Student: The target is a GNAT family acetyltransferase from Actinomycetes, or possibly one domain of it.

Target sequence: MHDENRRAVADVAPLDDQRRYVPALAARYLLLSLREGIWHSMAVCADDTVVGHIMWGRDEDGSYWLGGTMIDGTEQGKGVGRAAVRTLMEWPAQHEGCQELRLSYHPDNAVAARLYASVGFQPTTVSSGDEVVASLSVLDGHPKALNSPSP

Starting minibinder: MEIIEKYRREDEDGDLTYWEVRYGDLLFVIVRYEGVTVVLVFNETEDGSEFLLLVELSGEFESLEEIVEAALRRLRRR

All structures and binding outcomes here are computer predictions, not measurements. What does F to L at position 51, in the binder's fifth strand, do?

Tutor: Predicted binding is weaker. Neither version settles into a reliable pose, so contacts cannot explain why.

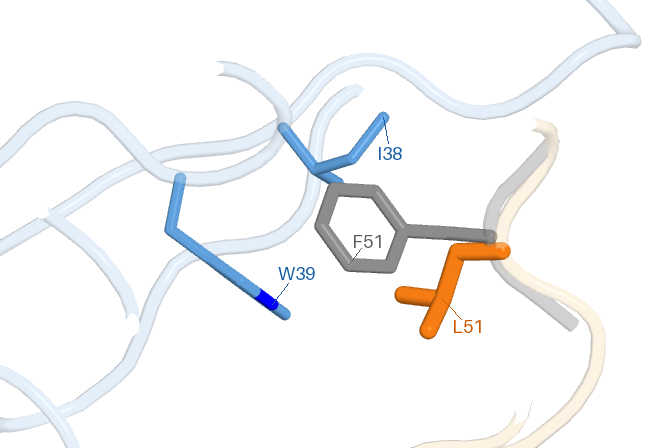
F to L at position 51, overlaid near target I38 and W39, with the old side chain gray, the new orange and target residues blue. Dashes in these pictures mark polar contacts in a single prediction; the text counts only contacts that most of the models share.

Student: And R to Q at position 74, in the binder's helix?

Tutor: It is predicted to bind more weakly, again with no trustworthy pose to interpret. We keep the starting design.

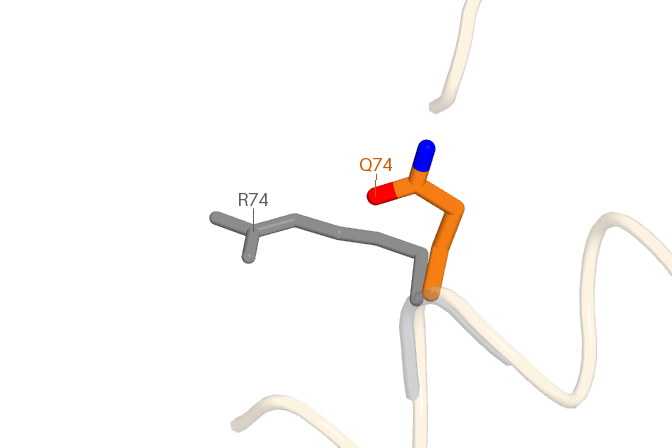
R to Q at position 74, overlaid, with no target residue close enough to draw.

Student: What about E to V at position 56, in the fifth strand?

Tutor: Predicted binding is far stronger, making this the best design so far. A defined pose emerges, with the backbone of V56 hydrogen-bonding to the backbones of target C45 and D47. Valine favors strands, and losing a negative charge near D47 may also help the chains pair.

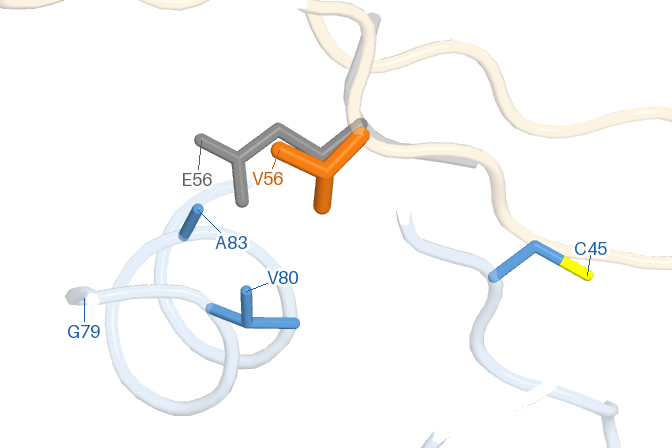
E to V at position 56, with target C45, G79, V80 and A83.

Student: Building on that, L to A at position 54?

Tutor: That is predicted to destabilize the complex greatly. L54 makes backbone hydrogen bonds with target A43 and C45 and rests against A84; with alanine, the pose becomes uncertain. The larger side chain probably holds the paired strands in place.

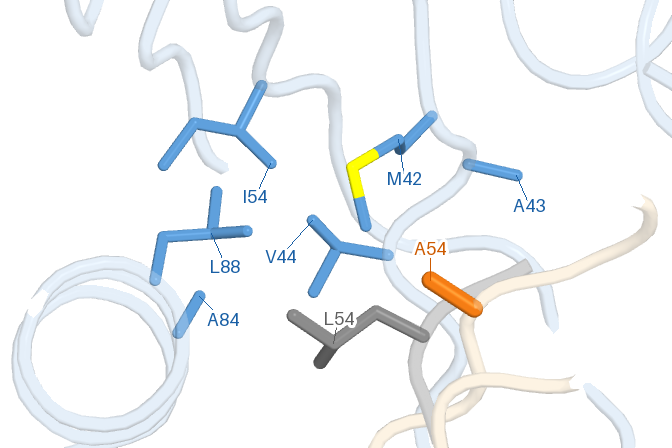
L to A at position 54, with target M42, A43, V44, I54, A84 and L88.

Student: R to A at position 78, the binder's tail?

Tutor: Predicted binding hardly changes, so R78 stays. Either residue only grazes the target around E4. Binder Y18 and E20 also lose their hydrogen bonds to target H95, apparently at little cost.

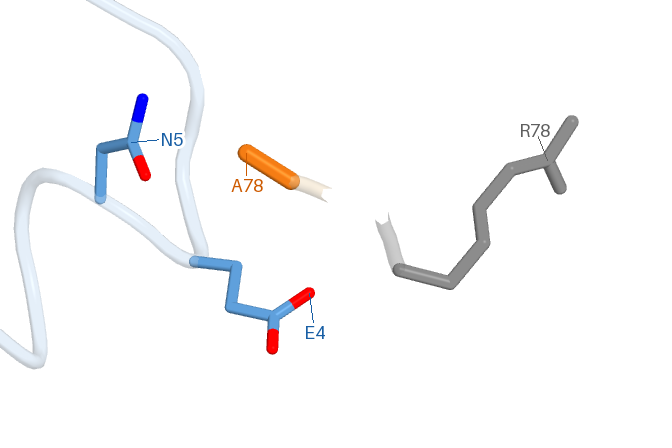
R to A at position 78, overlaid near target E4 and N5.

Student: Y to A at position 18, in the second strand?

Tutor: This design is predicted to bind more weakly. Y18 lies against target E90 and Q94 and hydrogen-bonds to H95, while alanine makes no lasting contact. Since that bond seems dispensable, the ring's packing is the likelier loss.

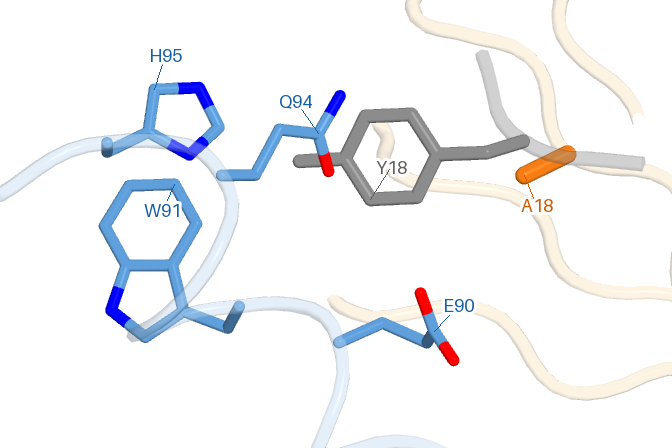
Y to A at position 18, with target E90, W91, Q94 and H95.

Student: How does F to M at position 51 fare?

Tutor: Predicted binding is about the same, and we keep F51. Methionine gives up target H40 but still touches M42, W56 and W91, so a flexible hydrophobic chain can apparently replace the ring.

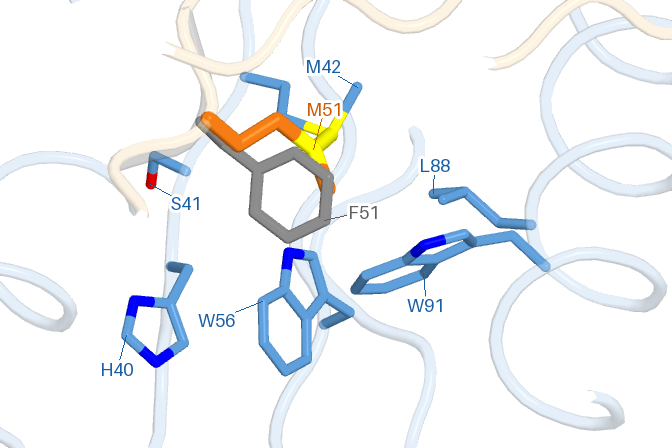
F to M at position 51, with target H40, S41, M42, W56, L88 and W91.

Student: R to A at position 9, in the first strand?

Tutor: The substitution is predicted to destabilize the complex. R9 forms a salt bridge with target E90 and touches H142; alanine does neither. Those contacts seem to outweigh repulsion from nearby target R86.

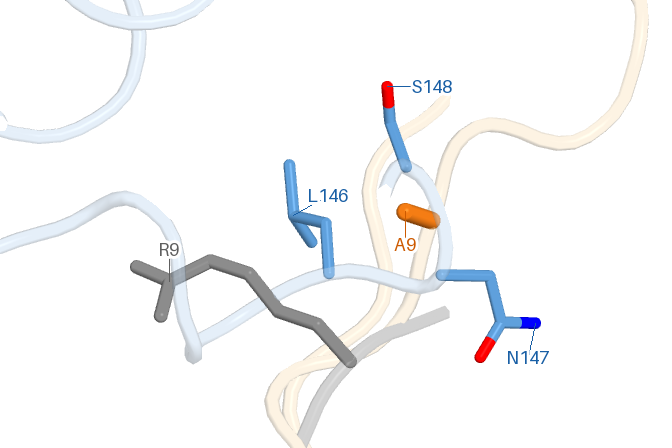
R to A at position 9, overlaid near target L146, N147 and S148.

Student: N to D at position 43, in the fourth strand?

Tutor: Predicted binding is essentially unchanged. Neither residue steadily touches the target, and the substitution is not kept.

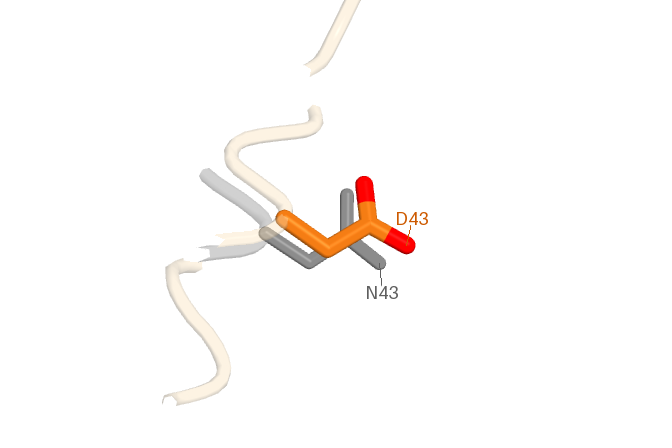
N to D at position 43, with no target residue close enough to draw.

Student: Y to Q at position 33, in the third strand?

Tutor: It is predicted to bind about as tightly, so Y33 remains. Packing against target R86 gives way to a hydrogen bond with it, perhaps an even trade. The bonds to target H95 disappear here too.

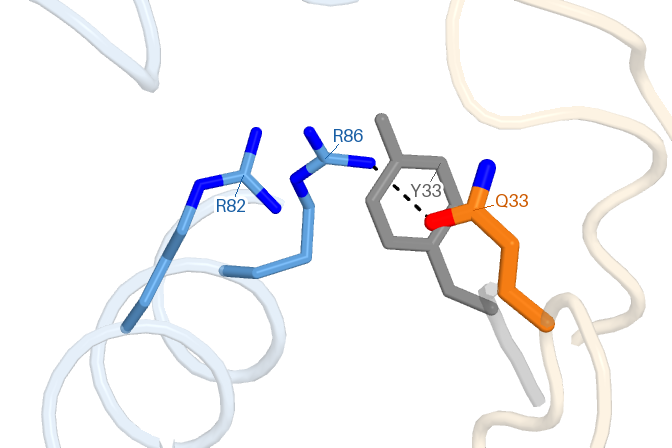
Y to Q at position 33, with target R82 and R86.

Student: What about E to Q at position 34, in a loop, together with R to H at position 74?

Tutor: Together they give weaker predicted binding. Q34 loses the glutamate's salt bridge to target R82, and the H95 bonds go. H74 keeps the arginine's contact with target D48 and adds C45 and D47, including a hydrogen bond to the D47 backbone. The lost salt bridge could be responsible, but neither substitution is isolated.

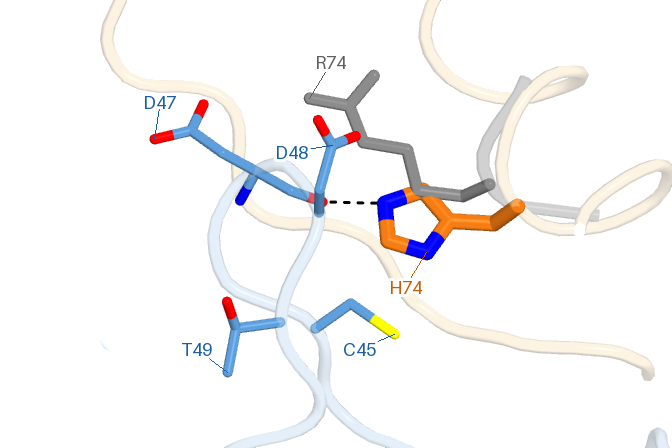
R to H at position 74, with target C45, D47, D48 and T49.

Student: V to L at position 29, in the third strand?

Tutor: This is predicted to stabilize the complex, and becomes the best design so far. Valine touches target W91; the longer leucine also reaches T87. Binder S49, F51 and L54 gain contacts with target W91, L88 and M42 respectively, although L40 leaves T87 and the grip on H95 loosens. The hydrophobic center probably fits more snugly.

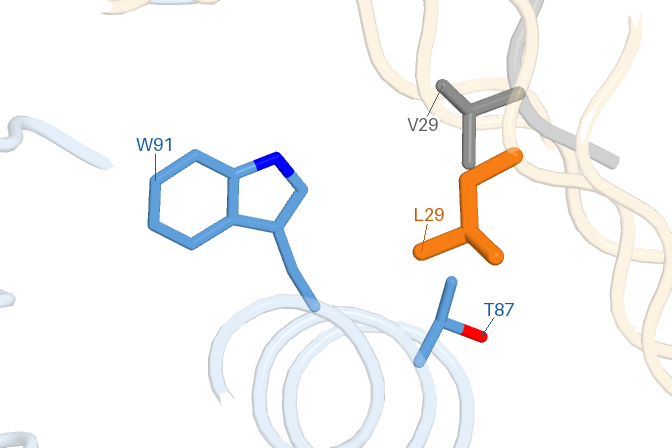
V to L at position 29, with target T87 and W91.

Student: From there, L to A at position 40, in the fourth strand?

Tutor: Predicted binding is weaker. L40 nestles against target M42, L88 and W91, whereas alanine only brushes that patch. The binder shifts and its L54 loses target M42, suggesting that the missing bulk disturbs neighboring packing.

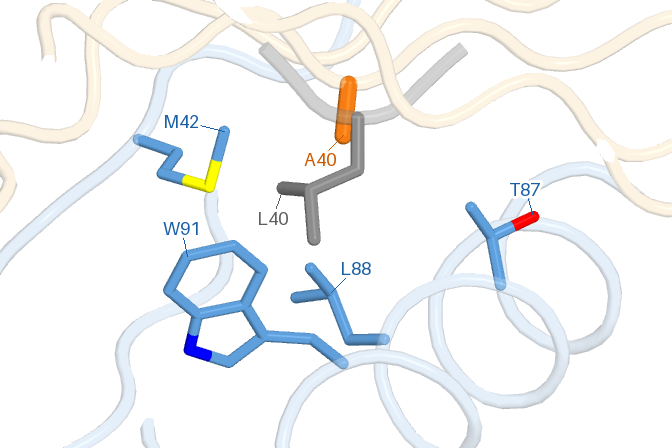
L to A at position 40, with target M42, T87, L88 and W91.

Student: E to Y at position 50, in the fifth strand?

Tutor: It is predicted to bind far more weakly. E50 lies against target W56, but the tyrosine design has no dependable pose, leaving the cause unclear.

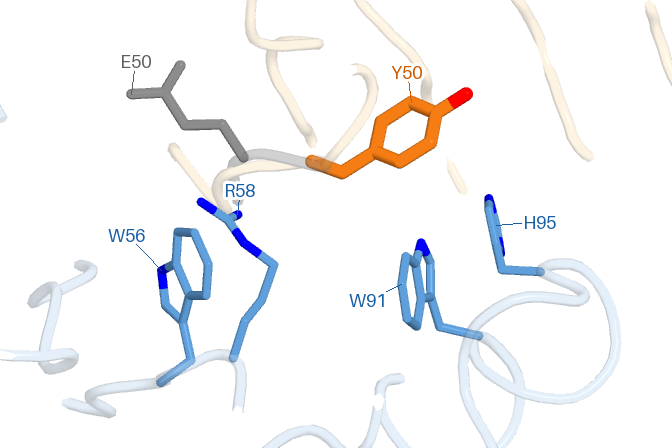
E to Y at position 50, overlaid near target W56, R58, W91 and H95.

Student: And F to P at position 51?

Tutor: Proline is predicted to destabilize the complex. F51 now contacts target M42, W56, Y64, L88 and W91, with a backbone hydrogen bond to W56. Proline keeps only the packing on M42 and W56. Its short reach and missing backbone NH plausibly both matter.

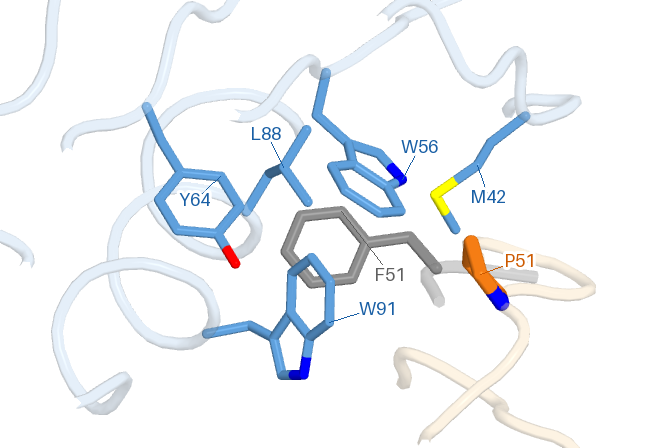
F to P at position 51, with target M42, W56, Y64, L88 and W91.

Student: L to M at position 54?

Tutor: Predicted binding is much weaker. The backbone pairing and contacts with target A84 and L88 survive, but methionine touches T87 instead of M42. Binder Y7 and Y18 lose target E90, and L40 loses L88, despite some gains elsewhere. As alanine also fares poorly, this site seems to need leucine's branched shape as well as hydrophobicity.

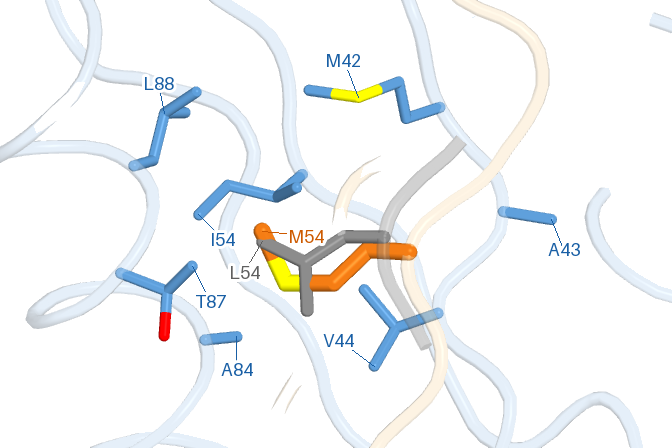
L to M at position 54, with target M42, A43, V44, I54, A84, T87 and L88.

Student: What about L to M at position 29?

Tutor: Predicted binding holds about level, so L29 stays. Methionine retains target T87 and W91 and adds E90, while binder F51 loses target L88. Length may matter more than branching here.

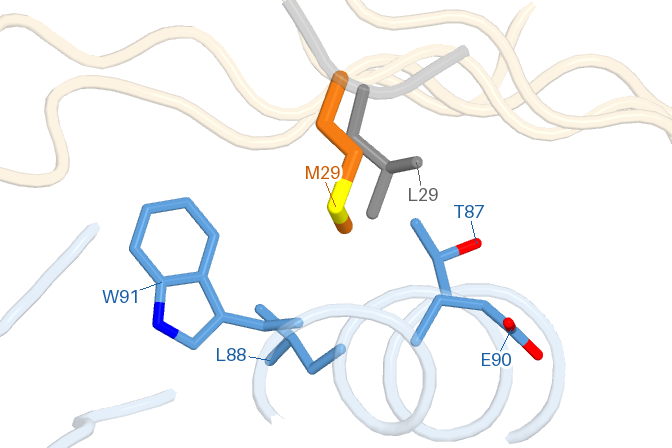
L to M at position 29, with target T87, L88, E90 and W91.

Student: E to N at position 5, in the first strand, along with L to I at position 53, in the fifth?

Tutor: The pair is predicted to bind more tightly and is kept. Binder N5 hydrogen-bonds to target Q94, which glutamate only skims. I53 retains leucine's contact with target A43, adds C45, and has a strand-favoring shape. Binder D13 and Y33 gain contacts with target R86 and T87 respectively, and R9 moves away from R86, though L16 and V31 lose some packing. Neither substitution can be credited alone.

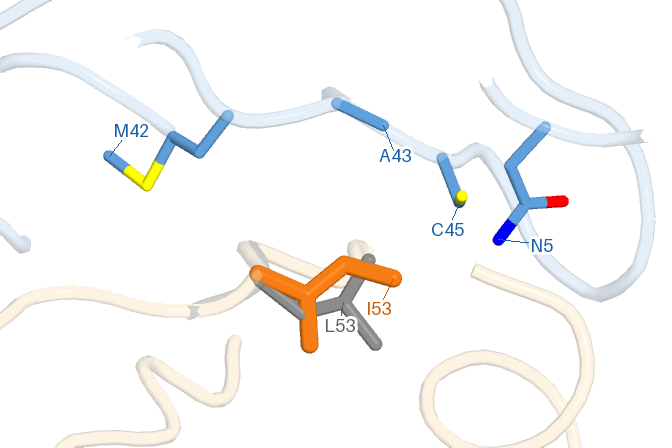
L to I at position 53, with target N5, M42, A43 and C45.

Student: Which design is best overall?

Tutor: That one, carrying N5, L29, I53 and V56. It has a confidently modelled interface and is predicted to bind far more tightly than the start.

Final sequence: MEIINKYRREDEDGDLTYWEVRYGDLLFLIVRYEGVTVVLVFNETEDGSEFLILVVLSGEFESLEEIVEAALRRLRRR

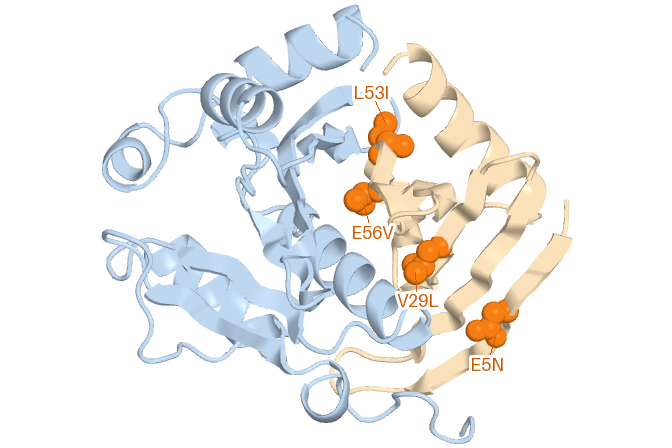
The final complex, target pale blue and binder pale orange, with side chains that differ from the start as orange spheres.

Student: So what does this target want from a binder?

Tutor: The predictions favor a strand that pairs with the target backbone at A43, C45 and D47, with valine at binder position 56 and leucine at 54. Beside it, they favor substantial hydrophobic side chains over target M42, W56, L88 and W91: leucine at binder position 40, leucine or methionine at 29, and phenylalanine or methionine at 51.

Around the edge, they favor binder R9 and Y18 against target E90, and possibly acidic residues facing target R82 and R86. Binder positions 33, 43 and 78 tolerate the substitutions tried. Avoid alanine at binder positions 9, 18, 40 and 54, methionine at 54, proline at 51, tyrosine at 50 and glutamate at 56.